# Fitting a minibinder to a Providencia DUF3850 protein

The surface this binder covers, on a DUF3850 domain-containing protein from Providencia, is made of strands, helices and loops bearing both charged and hydrophobic side chains. The binder has 64 residues in three helices. All structures and effects on binding here are computed from a model's assessment of the interface, and none is measured.

Target sequence: MKNSETKNIQIGFDPAAPENVDYSISSHLVRHHDLKIAPKYFNRIISGEKTAEIRRNDRDFRSGDMMTLREFRSIIQTYPNHPAARYTGRTVGCCITDVVIVNEVFPDLLRGKPELVMLSFHVIHING

Starting binder: MSEEYESLALELYQLLKKSGLIKESEKEFRRLAREAAKSSKGSKEEFIRELLRSVPKRIAAAAQ

The two are predicted to dock like this:
């Protein structure tokens, strides 16, 4: 249940026969991210109209990483009708093809926060 | 300017505006985006870099 649940994010080079699984080898393995995405953006991604996403780089996104974008309905309404936000069950799997560091040209812009990046990607599969 | 570039510019604007890091109005920012789109040759990555370079650099007053 445990290690297989992590989806081998670091890829299972668990057998450290000659030596411990080299950390540098692990750092070259494909990484997988789970992210929420609003329904309107989800629809534009699966239609092919949207091929990039702008986010905080709170998990060090890199070209070659995989991501699952989980459609999430955030229903924020005026008080007192505050329904709970929820996942719809639709997902789209993507491969990140490029990362543009937004702060690079605006270094003072986001003091103390994770840098902003634009993730370019292409769709691998759609579920739901 | 393409619909995707326009959408990306608006996403970027909303993030920058919400953070208090940009004073330009949406209209002014869209003008900058149109100029950046003219100078970028079919690359959304170059478009975003060019757009950001065109925004006057400021330190937010709250950072003082």
């Amino acid at each position: 249940m445990k290690n297989s649940e992590t989806k081998n994010i670091q890829i299972g080079f668990d057998p450290a026969a000659p030596e411990n699984v080299d950390y540098s080898i692990s750092s070259h393995l494909v990484r997988h991210h789970d992210l929420k995405i609003a329904p309107k953006y989800f629809n534009r991604i699966i239609s092919g109209e949207k091929t990039a996403e702008i986010r905080r780089n709170d998990r060090d996104f890199r070209s070659g990483d995989m991501m699952t974008l989980r459609e999430f309905r955030s229903i924020i309404q005026t008080y007192p009708n505050h329904p709970a936000a929820r996942y719809t069950g639709r997902t789209v799997g993507c491969c990140i093809t490029d990362v543009v560091i937004v702060n690079e040209v605006f270094p003072d812009l986001l003091r103390g926060k994770p840098e902003l990046v634009m993730l370019s990607f292409h769709v691998i599969h759609i579920n739901g | 300017m393409s619909e995707e570039y326009e959408s990306l510019a608006l996403e970027l604007y909303q993030l920058l505006k919400k953070s208090g890091l940009i004073k330009e109005s949406e209209k002014e920012f869209r003008r900058l985006a149109r100029e950046a789109a003219k100078s970028s040759k079919g690359s959304k990555e170059e478009f975003i870099r060019e757009l950001l370079r065109s925004v006057p650099k400021r330190i937010a007053a709250a950072a003082q």

Each variant applies swaps to the template, the best binder so far, which initially is the starting design.

## 1. E45K and E50R

In binder helix 3, Glu45 lies against target Val100 and Met118, hydrogen bonds to Ser120 and sits near Asp98. Binder Glu50 has no steady contact. Does the E45K, E50R variant gain or lose affinity?

Prediction: It loses affinity. The model cannot place this variant confidently, so contacts offer no explanation.

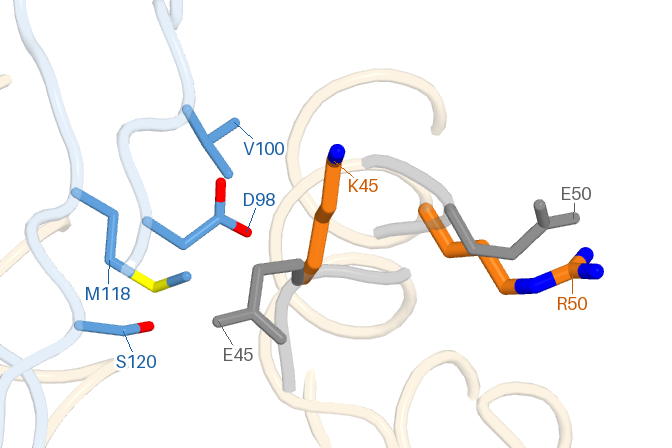
E45K and E50R near target Asp98, Val100, Met118 and Ser120, with old side chains gray, new ones orange and target residues blue. Dashes in these pictures mark polar contacts in a single prediction; the text counts only contacts that most of the models share.

## 2. S19E and R49K

Binder Ser19, in helix 1, hydrogen bonds to target Arg56, while binder Arg49 rests on target Val100. Does the binder bind better with S19E and R49K?

Prediction: Yes, better, and both swaps enter the template. Glu19 forms salt bridges with target Arg56 and Lys113, while Lys49 only grazes target Val100 and Val105. The new charge pairing is a plausible cause, though neither swap is tested alone.

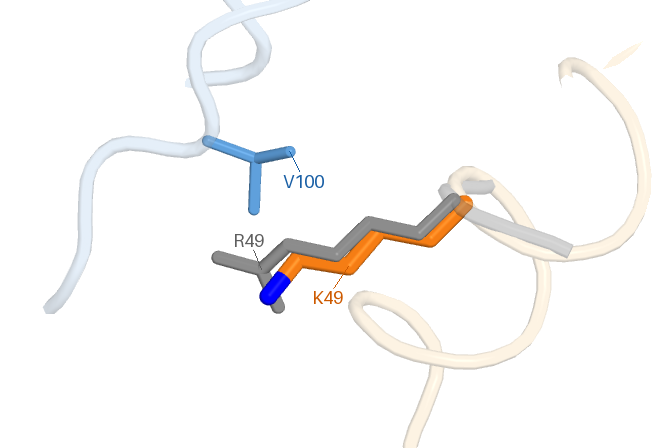
R49K beside target Val100.

## 3. L15I and L16K

In helix 1, binder Leu15 leans on target Leu116, and binder Leu16 has no steady partner. Does binding rise after L15I and L16K?

Prediction: No, it falls sharply. No reliable bound arrangement emerges. Isoleucine's branching near the backbone may spoil the fit, or lysine's charge may suit a hydrophobic neighborhood poorly.

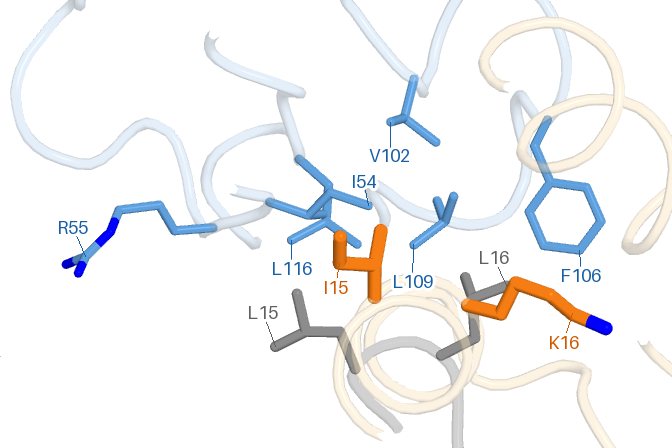
L15I and L16K laid onto the template's pose, with target Ile54, Phe106, Leu109 and Leu116.

## 4. E19R and I48V

Binder Glu19 pairs with target Arg56 and Lys113, and binder Ile48 contacts target Ile54. Is the E19R, I48V variant an improvement or a regression?

Prediction: A large regression. The binder's placement becomes uncertain. Arginine probably repels the two positive target residues, and the smaller valine may also leave a gap.

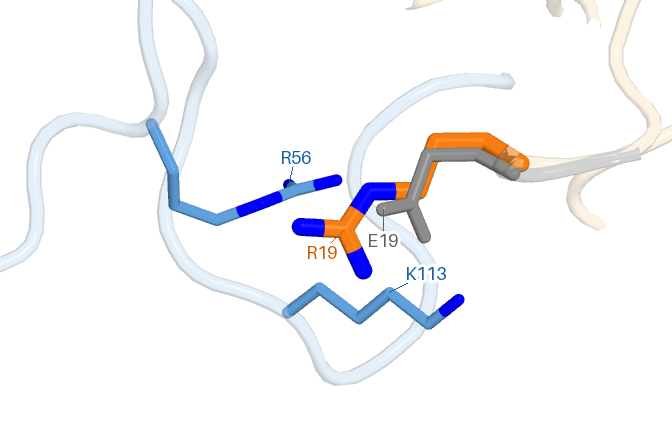
E19R laid onto the template's pose, with target Arg56 and Lys113.

## 5. L15P and R58E

Binder Leu15 touches target Leu116, while binder Arg58 makes no lasting contact. How does affinity change with L15P and R58E?

Prediction: Affinity falls steeply. The model finds no convincing complex. Proline lacks the backbone hydrogen a helix relies on, so distortion of helix 1 is a likely contributor.

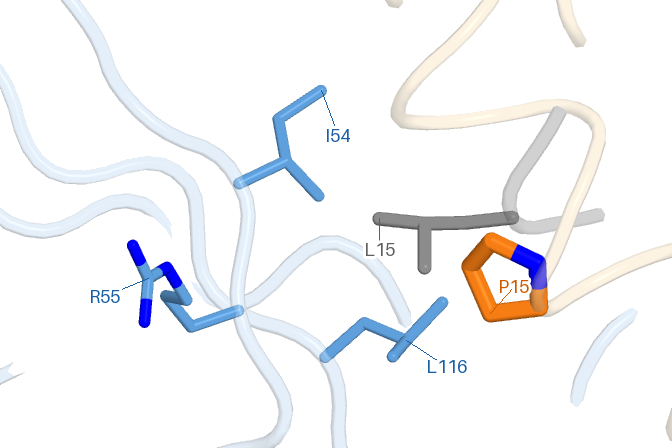
L15P with target Ile54, Arg55 and Leu116.

## 6. E11Q

Binder Glu11, in helix 1, touches target Tyr41, forms a salt bridge with Lys50 and hydrogen bonds to the Ile54 backbone, close to Glu53. Does E11Q gain or lose affinity?

Prediction: It gains affinity and joins the template. Gln11 keeps the bond to target Ile54 and also hydrogen bonds with Tyr41, Lys50 and Glu53. The neutral amide probably helps by removing repulsion from target Glu53 while still serving its polar neighbors.

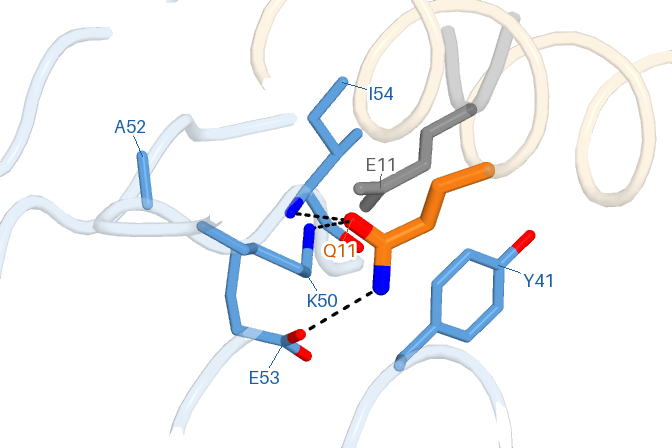
E11Q among target Tyr41, Lys50, Glu53 and Ile54.

## 7. Q11N and A60H

Binder Gln11 holds that polar network, and binder Ala60 brushes target Asp108. Does the binder bind better with Q11N and A60H?

Prediction: No, about the same, so the template stands. Asn11 keeps hydrogen bonds to target Lys50 and Ile54 but not Tyr41 or Glu53, and His60 has no steady partner. Being neutral here may matter more than making every bond.

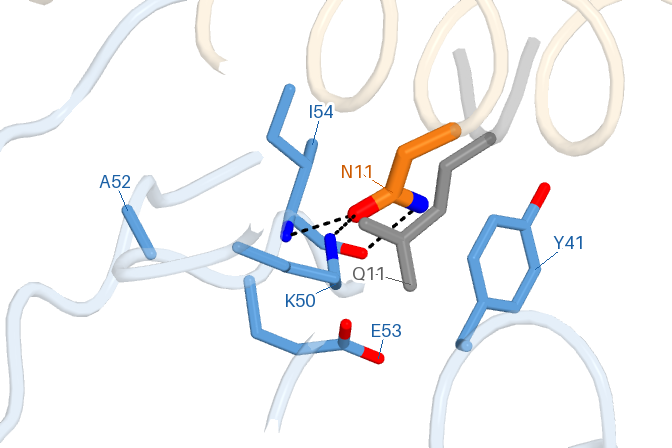
Q11N among target Tyr41, Lys50, Glu53 and Ile54.

## 8. E19D and K23T

Binder Glu19 bridges target Arg56 and Lys113, while Lys23, in a binder loop, has no steady contact. Does binding rise after E19D and K23T?

Prediction: No, it stays flat, and neither swap is kept. Asp19 retains the salt bridge to target Arg56 and rests against Lys113, while Thr23 stays unengaged. The shorter acid appears sufficient.

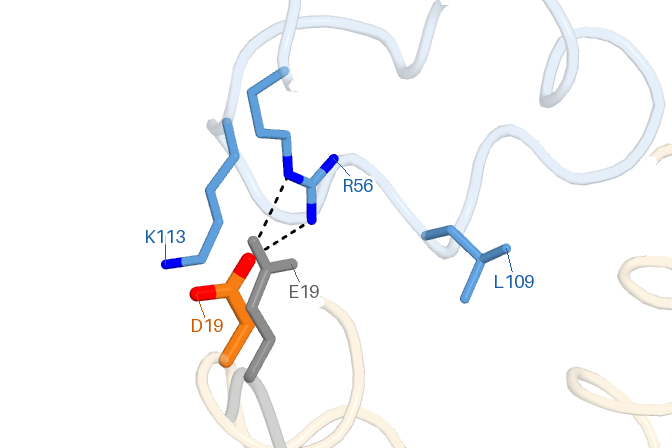
E19D with target Arg56, Leu109 and Lys113.

## 9. L16A and E19L

Binder Leu16 now touches target Phe106, and binder Glu19 has its salt bridges. Is the L16A, E19L variant an improvement or a regression?

Prediction: A regression. Ala16 scarcely reaches target Leu116, and Leu19 lies against target Arg56 and Leu116. Hydrophobic contact may be a poor substitute for charge pairing, although trimming Leu16 could also contribute.

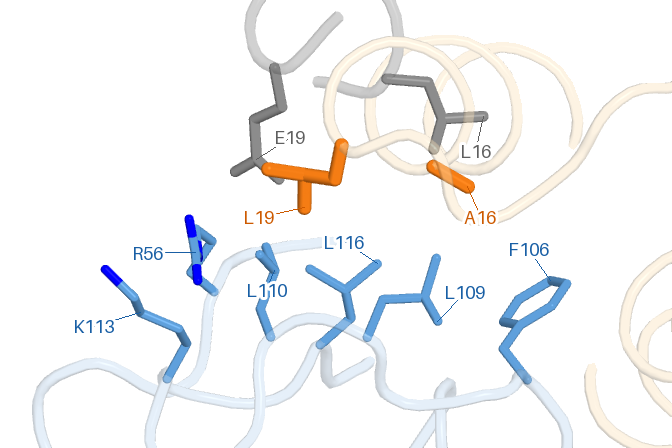
E19L and L16A with target Arg56, Phe106, Lys113 and Leu116.

## 10. E4R and R53I

Early in helix 1, binder Glu4 hydrogen bonds to the side chain and backbone of target Thr51. Binder Arg53 meets target Val105. How does affinity change with E4R and R53I?

Prediction: Affinity drops a long way. Neither new residue holds a target contact. Arginine may be unwelcome near the positive target Lys50, but the lost contact at binder position 53 could matter too.

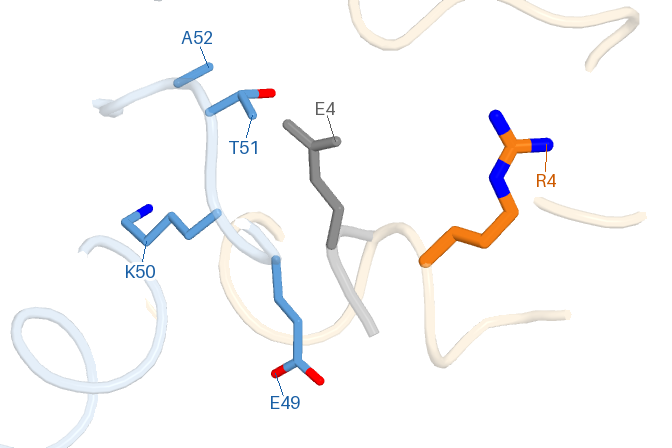
E4R with target Glu49, Lys50, Thr51 and Ala52.

## 11. E45L and L52R

Binder Glu45 covers target Val100 and Met118 near Asp98, while binder Leu52 nestles among target Val102, Phe106 and Leu109. Does the E45L, L52R variant gain or lose affinity?

Prediction: It loses affinity. Leu45 touches target Val100, and Arg52 contacts target Val105 and Phe106 and forms a salt bridge with Asp108. That bridge may not repay removing leucine from a hydrophobic patch.

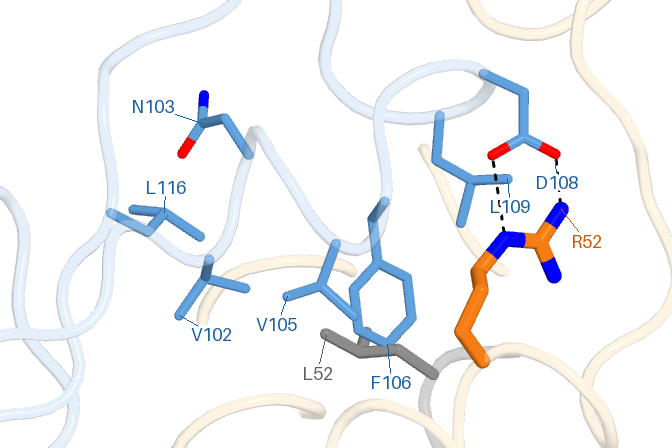
L52R with target Val102, Val105, Phe106, Asp108 and Leu109.

## 12. E19D

Binder Glu19 still pairs with target Arg56 and Lys113. Does the binder bind better with E19D alone?

Prediction: No, about the same, so Glu19 stays. Asp19 again bridges to target Arg56 and touches Lys113, suggesting that either acid's length will do.

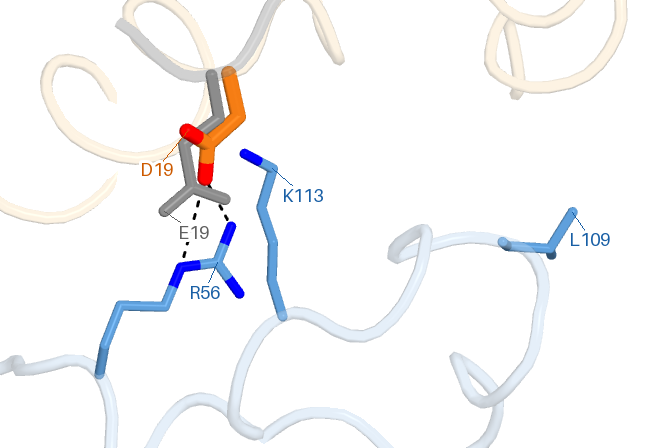
E19D beside target Arg56, Leu109 and Lys113.

## 13. Q11Y and I48M

Binder Gln11 bonds with target Tyr41, Lys50, Glu53 and Ile54, and binder Ile48 sits on target Ile54 and Val102. Does binding rise after Q11Y and I48M?

Prediction: No, it falls heavily. The modelled complex is unreliable. Tyrosine may be too bulky for the polar site, and methionine may disturb the packing nearby.

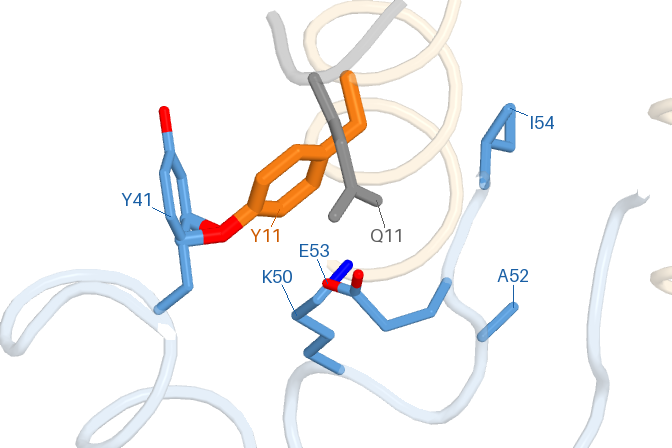
Q11Y among target Tyr41, Lys50, Glu53 and Ile54.

## 14. E3A and E19D

Binder Glu3 lies near the like-charged target Glu49, and binder Glu19 pairs with target Arg56 and Lys113. Is the E3A, E19D variant an improvement or a regression?

Prediction: An improvement, and both swaps enter the template. Ala3 touches target Glu49 and makes a backbone hydrogen bond to Arg44, which also gains a salt bridge from binder Glu6. Asp19 keeps the existing bridges. Since E19D alone is neutral, E3A probably supplies the gain by relieving repulsion.

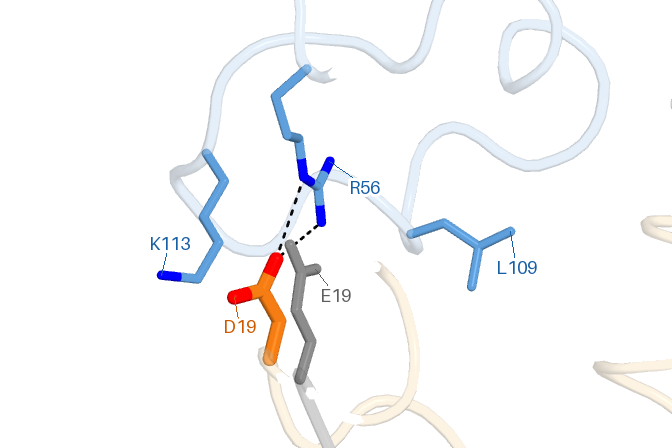
E19D near target Arg56, Leu109 and Lys113.

## 15. E6Q and P56E

Binder Glu6 pairs with target Arg44, and binder Pro56, in helix 3, skims target Phe106. How does affinity change with E6Q and P56E?

Prediction: Affinity holds steady, and the template is unchanged. Gln6 only grazes target Arg44, while Glu56 lies against target Phe106 and Leu109. A lost bridge and added packing may cancel, or both may matter little.

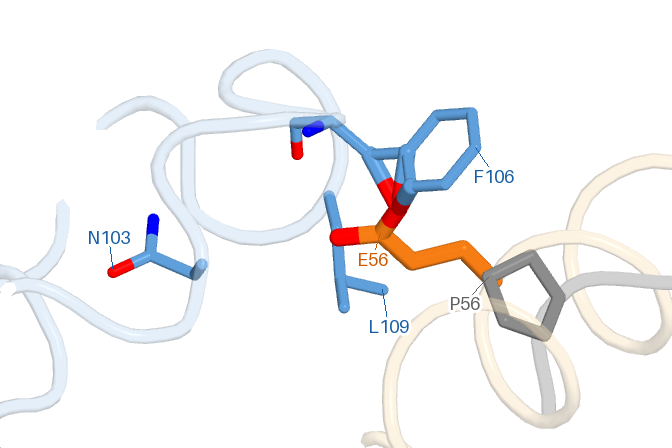
P56E with target Asn103, Phe106 and Leu109.

## 16. L10Y and D19Y

Binder Leu10 rests on target Tyr41, and binder Asp19 bridges target Arg56 and Lys113. Does the L10Y, D19Y variant gain or lose affinity?

Prediction: It loses a great deal. Tyr10 makes only glancing contact with target Tyr41, as does Tyr19 with target Arg56 and Pro114. Losing the acid likely hurts, and neither ring seems to find compensating packing.

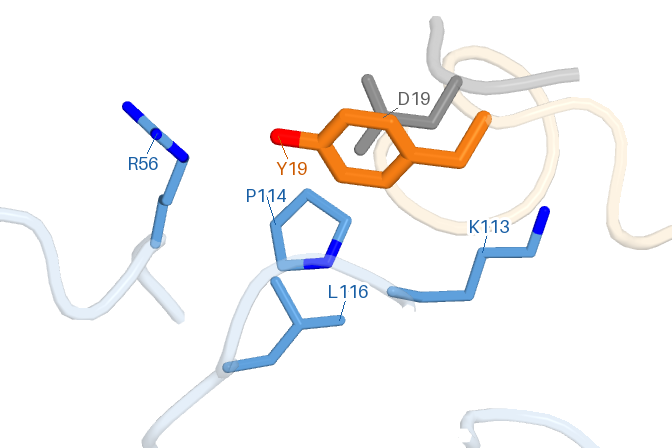
D19Y with target Arg56, Lys113, Pro114 and Leu116.

## 17. E4M and P56A

Binder Glu4 touches target Lys50 and hydrogen bonds to Thr51 and Ala52, while binder Pro56 skims target Phe106. Does the binder bind better with E4M and P56A?

Prediction: Yes, better, and the template takes both. Met4 lies against target Lys50 and Thr51 without hydrogen bonds, and Ala56 settles onto target Phe106. Packing may adequately replace those bonds, and alanine may suit helix 3 better than proline, but their contributions cannot be separated.

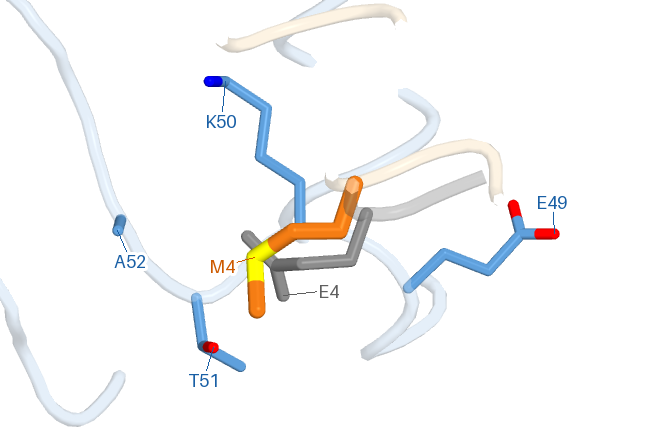
E4M with target Glu49, Lys50, Thr51 and Ala52.

## 18. L15H and D19N

Binder Leu15 covers target Ile54, Arg55 and Leu116, and binder Asp19 pairs with target Arg56. Does binding rise after L15H and D19N?

Prediction: No, it falls sharply. The model settles on no dependable placement. Histidine probably fits the hydrophobic contact poorly, and neutral asparagine cannot form a salt bridge.

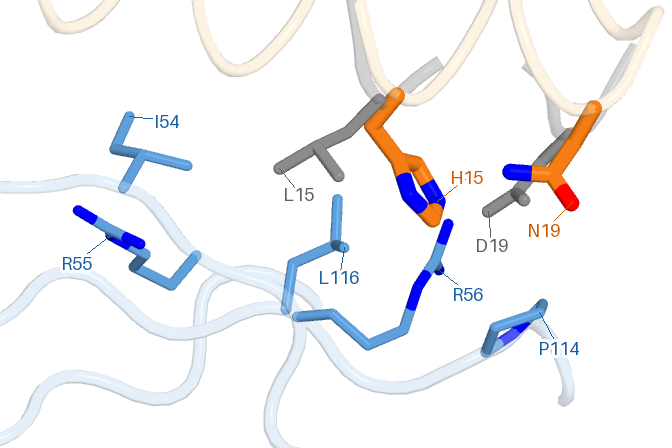
L15H and D19N laid onto the template's pose, with target Ile54, Arg55, Arg56 and Leu116.

## What this target wants

The best design is variant 17, carrying E3A, E4M, E11Q, S19D, R49K and P56A relative to the start. It is predicted to bind far better than the starting binder, with a confidently modelled interface.

Final binder: MSAMYESLALQLYQLLKKDGLIKESEKEFRRLAREAAKSSKGSKEEFIKELLRSVAKRIAAAAQ

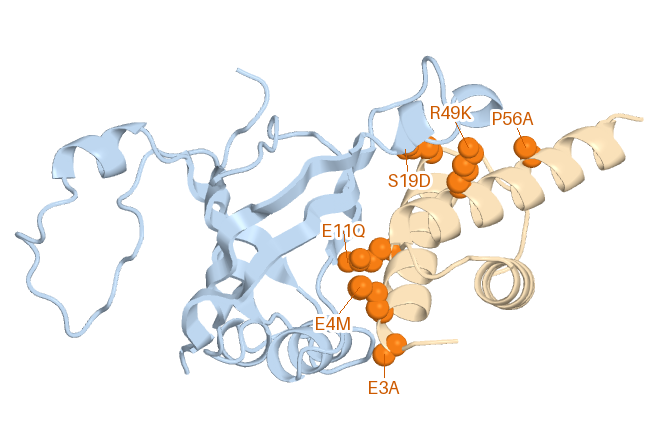
The final complex, with the target pale blue, the binder pale orange and side chains that differ from the start as orange spheres.

Along binder helix 1, the predictions favor a neutral amide at position 11, facing target Lys50, Glu53 and the Ile54 backbone. They favor leucine at 15, against target Ile54 and Leu116, and either acid at 19, opposite target Arg56. Alanine suits binder position 3 beside target Glu49, and methionine at 4 does well in combination with alanine at 56.

Along helix 3, the favored design keeps hydrophobic side chains: Ile48 on target Ile54, and Leu52 and Ala56 on target Phe106.

The predictions disfavor positive charge at binder positions 4, 16, 19, 45 and 52, tyrosine at 11, loss of the acid at 19, and isoleucine, proline or histidine at 15. Each of these warnings comes from paired swaps, so the best supported are those that recur, at positions 15 and 19.